Scientist: What surface does this minibinder cover on its target, bacterial UDP-3-O-(3-hydroxymyristoyl)glucosamine N-acyltransferase?

The target is: MQPSNLYGCEIGEHVFVGPFCEIQEDVKIGAYTRIQSHSFICSLVSIGAHCFIGHGVMFINDTFSEGMPAADKNQWKNTFISDFVSIGSNATILPVYICQRVVIGAGSVVTKDIHKSGFYAGNPARFLRPIESMQIPQDR

The starting binder is: DDIKVFVASLIRTDENGDEIEISAVGNYEYDEDDDTYTLYPSIIDFNLRTGELTATPADDKPKYDNEADAEAAAKAFAEEWKAAQ

Here is the predicted structure of the unmutated complex.
Amino acid sequence: MQPSNLYGCEIGEHVFVGPFCEIQEDVKIGAYTRIQSHSFICSLVSIGAHCFIGHGVMFINDTFSEGMPAADKNQWKNTFISDFVSIGSNATILPVYICQRVVIGAGSVVTKDIHKSGFYAGNPARFLRPIESMQIPQDR
Amino acid sequence: DDIKVFVASLIRTDENGDEIEISAVGNYEYDEDDDTYTLYPSIIDFNLRTGELTATPADDKPKYDNEADAEAAAKAFAEEWKAAQ
Repeated sequence: MQPSNLYGCEIGEHVFVGPFCEIQEDVKIGAYTRIQSHSFICSLVSIGAHCFIGHGVMFINDTFSEGMPAADKNQWKNTFISDFVSIGSNATILPVYICQRVVIGAGSVVTKDIHKSGFYAGNPARFLRPIESMQIPQDR
Repeated sequence: DDIKVFVASLIRTDENGDEIEISAVGNYEYDEDDDTYTLYPSIIDFNLRTGELTATPADDKPKYDNEADAEAAAKAFAEEWKAAQ
């Protein structure tokens, strides 16, 4: 898909990358993950297998901890996204860990590690409900 | 440590023919800063075709001094929403 800018990254088999993406050096993306258009995956992001990254998702590795852009790369922070994670369109992902089987709602801002599977949304994103709590249609 | 979640849901078809699972979710969290339980009610739309999730938090986030009251309120939110559908 063009134009997209991929450099210095490790991409697993059967990965889809939509158009207008940037995937920077030292990024790792697991097999069967799909990345939709206009997404920015900065350095030091690792994404597991079977993930879905929506349109316009922005990853951040510099939180301006000294009140200004980092002077060198050693101030950049890692992000680790486990397998089977879905990140909704236009979400912003700060340097965090996200465990398996998490769905991040569209437009969310994830600021804290996520260690419990389920649905999360908001700014800041917070736990909404478990995924295993499947709902049976009531109004058929 | 354990946060109970109360969910009521239904499925509708939107204008594009997509099935949307609409959930009313009542949950609460303990707030260590003020020793209370805050109710976080929301409505969730989950597109079953695309996997996209959007959430609309309720305007009000009441606080309770004990877990039992927060739990009852969370359950009531889901049940009252469902009854109104």

Colleague: It covers strands and loops where the target's hydrophobic V103, F119 and L128 lie near two arginines, R126 and R129. The binder has 85 residues, so any higher number belongs to the target. All structures and binding effects here are computed, not measured.

Scientist: The first round makes K4→E in a binder loop and N27→T in strand 2. What happens?

Colleague: Computed binding goes up, making this the incumbent, the best design so far and the base for further changes. N27 hydrogen-bonds to the target's L128 backbone, whereas threonine, with its methyl group, rests against L128. The pose shifts, bringing binder V25 onto L128 and R49 into a salt bridge with D139. Position 4 has no lasting contact either way, but neither change is isolated.

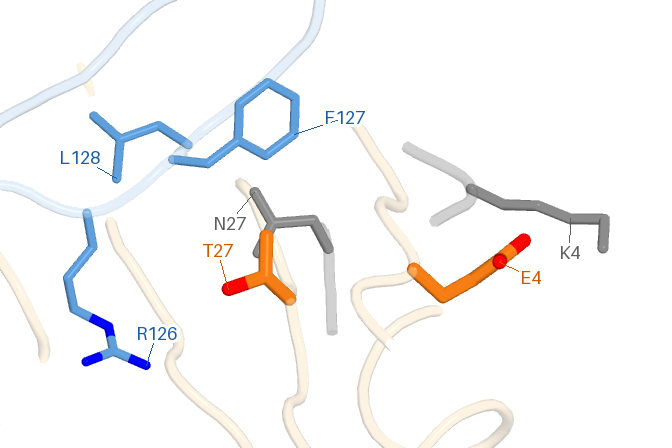
N27→T and K4→E with target R126, F127 and L128; old side chains are gray, new ones orange and target residues blue. Only one of the repeated predictions is pictured each time, with dashes for its possible hydrogen bonds; the text counts only contacts that most of the models share.

Scientist: What about E21→D, V25→Y, Y40→Q and L53→Q, across the strands?

Colleague: That ranks far worse, with no reliable pose. In the incumbent, E21 pairs with target R129, V25 touches L128 and R129, and Y40 lies against R126. L53 nestles against V103, G105 and F119, a nonpolar patch that probably suits glutamine poorly, though any of the changes could contribute.

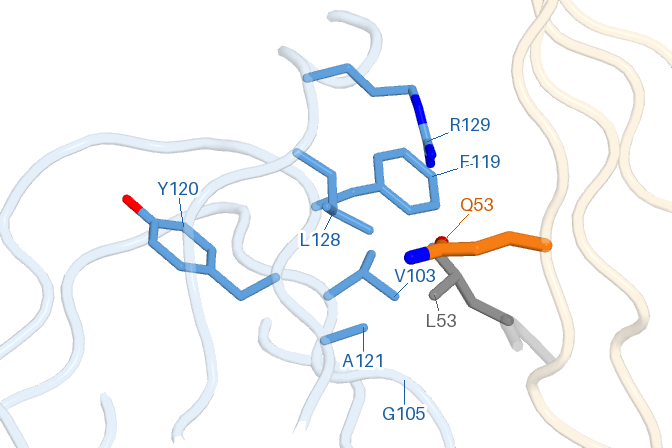
L53→Q with target V103, G105 and F119.

Scientist: And R49→V and T50→Q in a loop, with L53→F and A55→W in strand 4?

Colleague: Computed binding goes down sharply, and the binder's placement becomes uncertain. Valine cannot keep R49's salt bridge to target D139, and T50's backbone hydrogen bond to R140 may be disturbed. A55 only grazes A121 and L128, but large rings there and at 53 might crowd the interface.

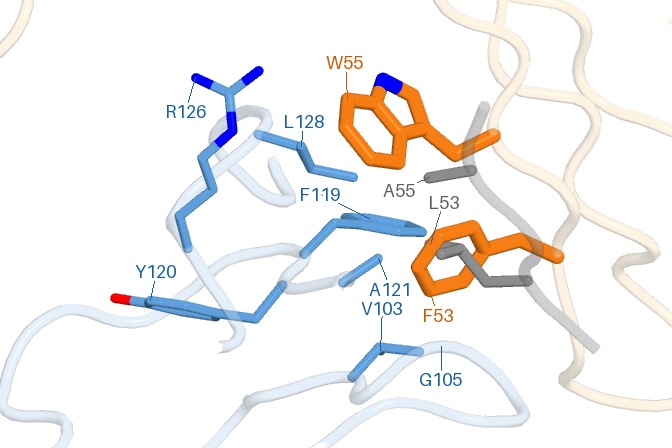
L53→F and A55→W with target V103, F119, A121 and L128.

Scientist: How do I3→E in a loop and L10→V in strand 1 fare?

Colleague: They rank far worse, without a dependable pose. Glutamate replaces a hydrophobic side chain resting on target F127, while L10 has no regular partner. Those contacts hardly explain so large a drop.

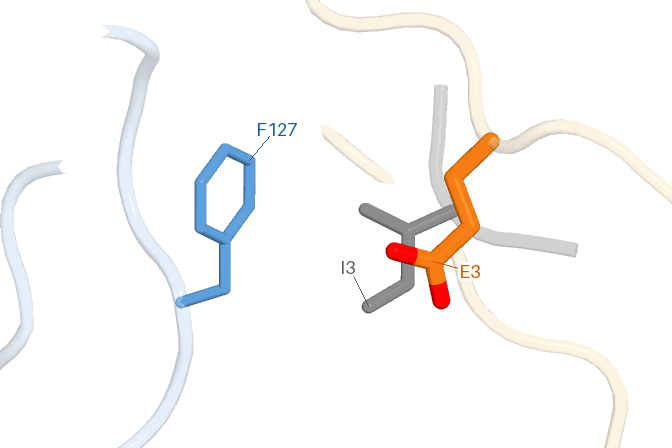
I3→E with target F127, laid onto the incumbent's pose.

Scientist: What comes of V5→R, E21→T, I44→V and F46→Y?

Colleague: The modelled interface deteriorates badly, leaving no clear pose. Loop residue V5 touches target F127, R129 and P130; in strand 3, I44 meets L128 and R129, and F46 meets F119. Adding a positive charge near R129 while removing its partner E21 could be the trouble.

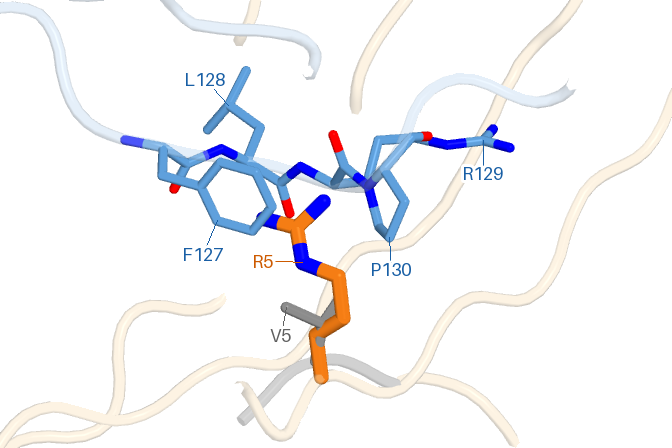
V5→R with target F127, R129 and P130, laid onto the incumbent's pose.

Scientist: And V5→A, I44→G, F46→Y and K61→T?

Colleague: These are expected to reduce affinity greatly, and no trustworthy pose emerges. Glycine removes the side chain covering target L128 and R129 and may loosen the strand. Loop residue K61 has no stable contact to lose, but the effects cannot be separated.

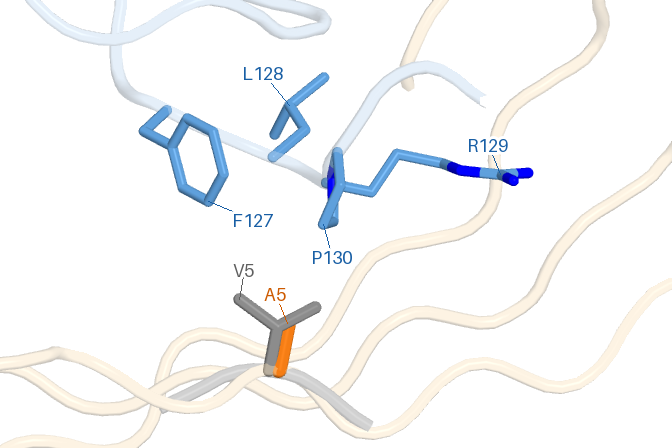
V5→A with target F127, R129 and P130, laid onto the incumbent's pose.

Scientist: What do T27→L and E29→W do in strand 2?

Colleague: They are expected to hurt severely, and the binder cannot be placed reliably. Tryptophan cannot reproduce E29's salt bridge with target R126, and leucine may fit against L128 less well than the smaller threonine.

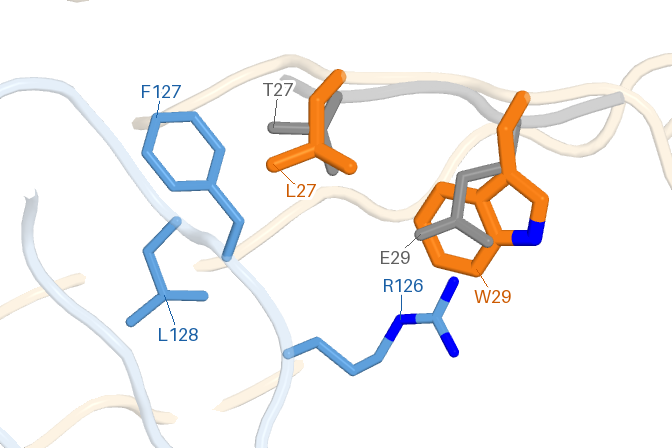
T27→L and E29→W with target R126, F127 and L128, laid onto the incumbent's pose.

Scientist: What about P57→F, in strand 4?

Colleague: It ranks about the same, so the incumbent stays. Proline has no consistent contact, whereas phenylalanine reaches target A121, G122 and L128. However, binder V25 and T27 both lose touch with L128, perhaps cancelling the gain.

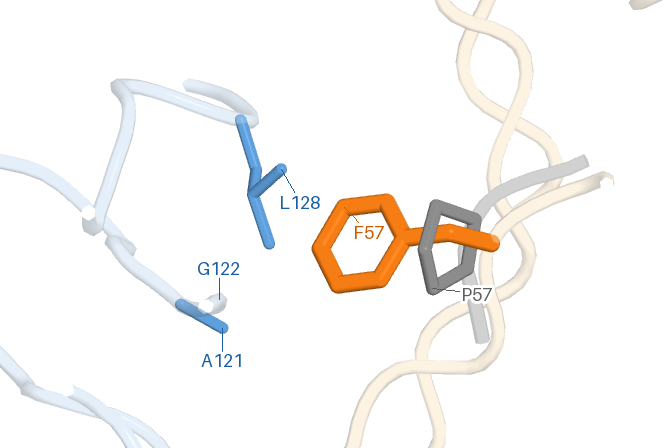
P57→F with target A121, G122 and L128.

Scientist: And T50→L with L53→I?

Colleague: Computed binding goes down steeply, with no convincing pose. Both original residues make backbone hydrogen bonds, T50 to target R140 and L53 to A106. Isoleucine is hydrophobic too, but branches nearer the backbone and may fit V103 and F119 poorly. The loop change could equally be responsible.

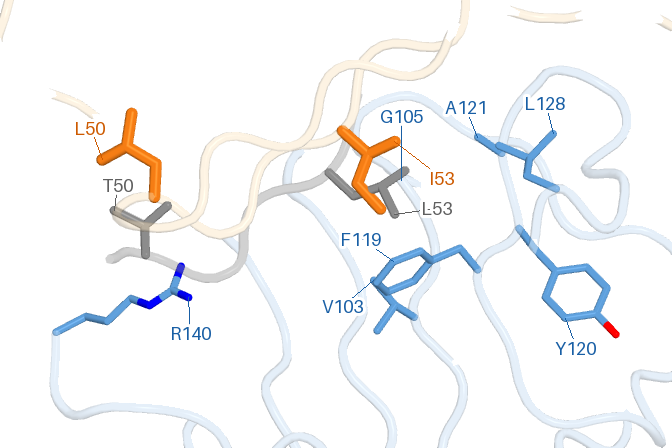
T50→L and L53→I with target V103, G105, F119 and R140.

Scientist: How does the round with G51→W and E52→S, in strand 4, go?

Colleague: It ranks worse. Tryptophan trades glycine's backbone hydrogen bond to target R140 for one to S86, and leans on S86, I136, P137 and R140, while binder F46 gains V103. But serine loses E52's hydrogen bond to the S89 backbone, T27 leaves L128, and R49's salt bridge to D139 breaks. The added packing apparently does not repay those losses.

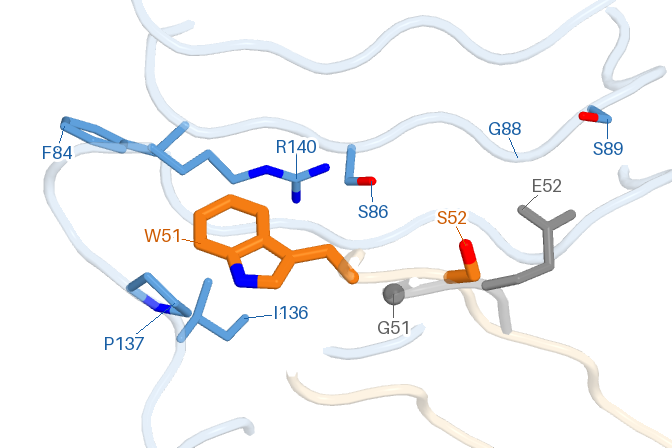
G51→W and E52→S with target S86, S89, I136, P137 and R140.

Scientist: What about I3→E with V25→S?

Colleague: The modelled interface improves, and both are carried forward. Where valine rests on target L128 and R129, serine hydrogen-bonds to the L128 backbone, a natural role for a small hydroxyl beside a strand. E3 gives up isoleucine's packing and merely brushes K116 and F127. Since I3→E also appears in an earlier losing pair, serine is a plausible but unproven contributor.

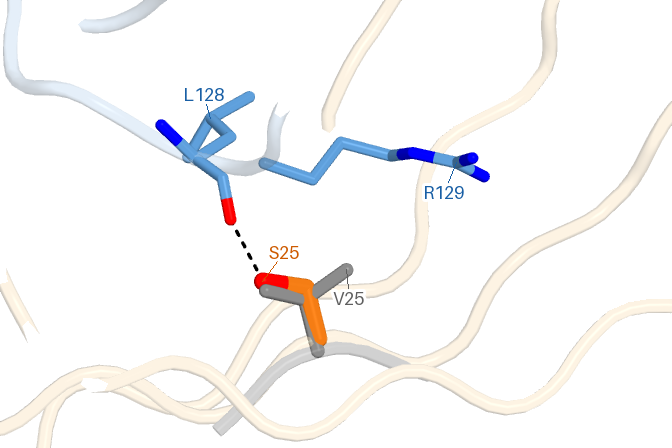
V25→S with target L128 and R129.

Scientist: And V5→A alone?

Colleague: It is expected to enhance affinity and becomes the incumbent. Valine at this stage touches target F127; alanine meets R129 instead, and binder E3 gains a backbone hydrogen bond to K116. A smaller side chain may let the loop settle more comfortably.

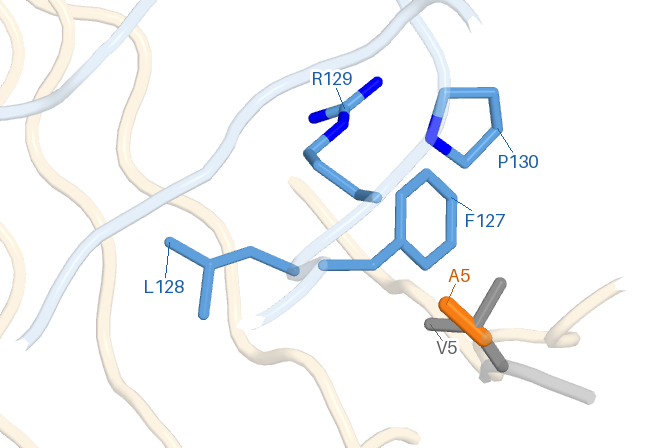
V5→A with target F127, L128, R129 and P130.

Scientist: What follows from L10→V, P41→R, F46→Y and P57→F?

Colleague: Computed binding goes up, and all four are kept. F57 again reaches target A121, G122 and L128, while Y46 preserves the aromatic contact with F119. Binder R49 gains packing against D139, and A5 leaves R129. Positions 10 and 41 have no persistent contacts before or after. F57 may suit this background better, but its share is unknown.

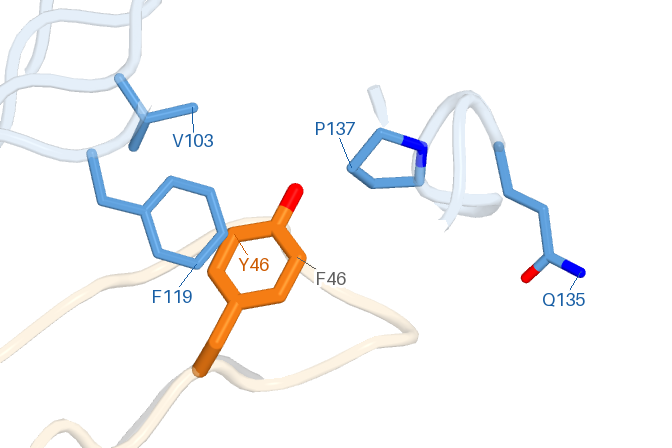
F46→Y with target V103, F119, Q135 and P137.

Scientist: How about E21→W and S23→Q, in strand 2?

Colleague: The design ranks far worse and has no credible pose. Both original residues hold target R129, E21 through a salt bridge and S23 through a hydrogen bond. Removing the charge and adding bulk probably disrupts that arrangement.

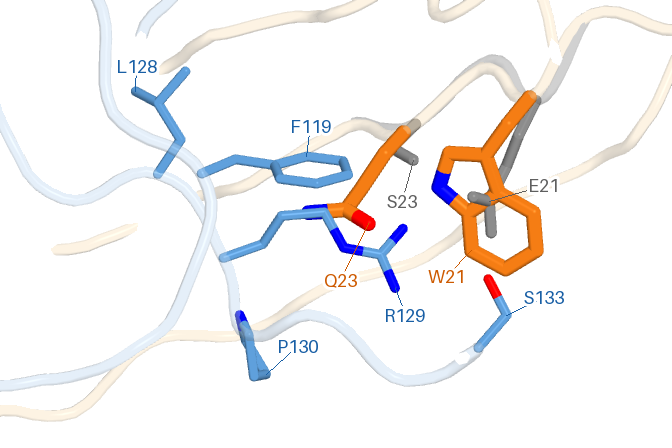
E21→W and S23→Q with target L128, R129 and P130, laid onto the incumbent's pose.

Scientist: And I44→G by itself?

Colleague: The modelled interface deteriorates. Glycine loses isoleucine's packing against target L128 and R129. Although binder S25 now leans on L128, S23 loses its hydrogen bond to R129, and R49 loses its backbone bond and packing with D139. This suggests that I44 also steadies other contacts.

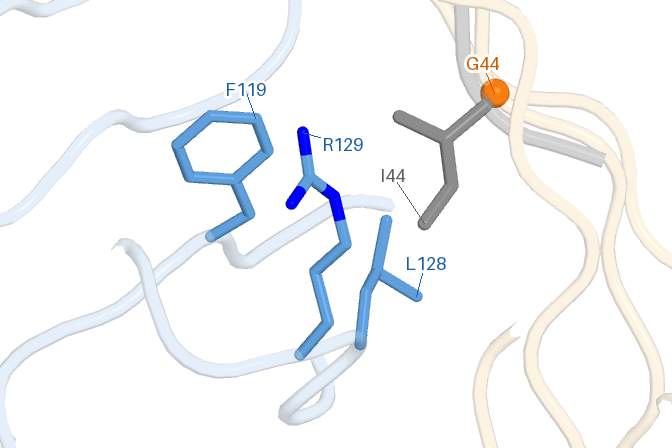
I44→G with target F119, L128 and R129.

Scientist: What does F6→E do in strand 1?

Colleague: Computed binding is essentially unchanged, and the incumbent stands. Neither side chain keeps contact with the target, which probably explains the indifference.

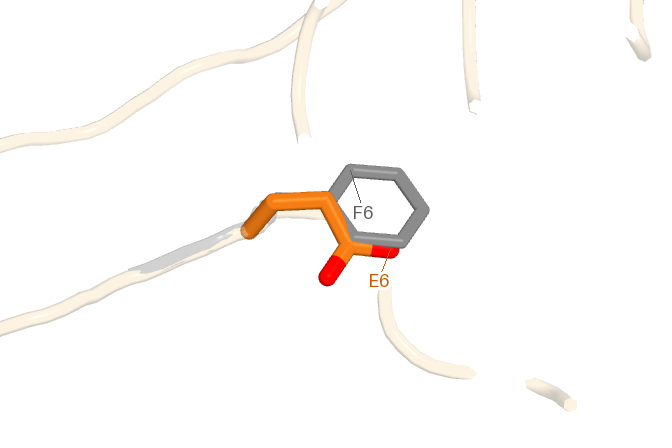
F6→E, with no target residue near enough to draw.

Scientist: Which design is best overall?

Colleague: The one carrying I3→E, K4→E, V5→A, L10→V, V25→S, N27→T, P41→R, F46→Y and P57→F. It ranks far better than the start, with a confidently predicted interface.

Its sequence is: DDEEAFVASVIRTDENGDEIEISASGTYEYDEDDDTYTLYRSIIDYNLRTGELTATFADDKPKYDNEADAEAAAKAFAEEWKAAQ

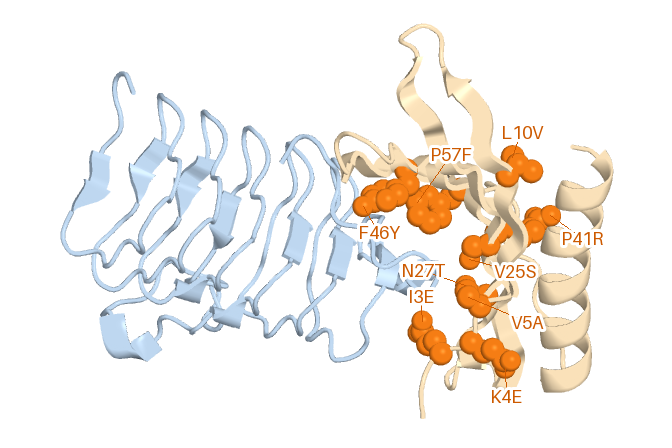
The final complex, with the target pale blue, the binder pale orange and side chains that differ from the start as orange spheres.

Scientist: So what does this target want from a binder?

Colleague: The predictions favor hydrophobic packing with polar partners around it. Binder L53 fits target V103, G105 and F119, I44 covers L128 and R129, and aromatic rings at 46 and 57 meet F119 and L128 respectively. Charges are matched: binder E21, helped by S23, holds R129; E29, alongside Y40, holds R126; and R49 pairs with D139. Small side chains do well near the target's F127 to R129 stretch, with alanine at 5, serine at 25 and threonine at 27.

The predictions disfavor glycine at 44 and combinations that remove salt bridges, replace L53 or add bulk at 21, 23, 27, 29, 51 or 55. Those combinations leave individual blame uncertain, and a change that accompanies a loss, as V5→A does, can still be expected to help in another setting.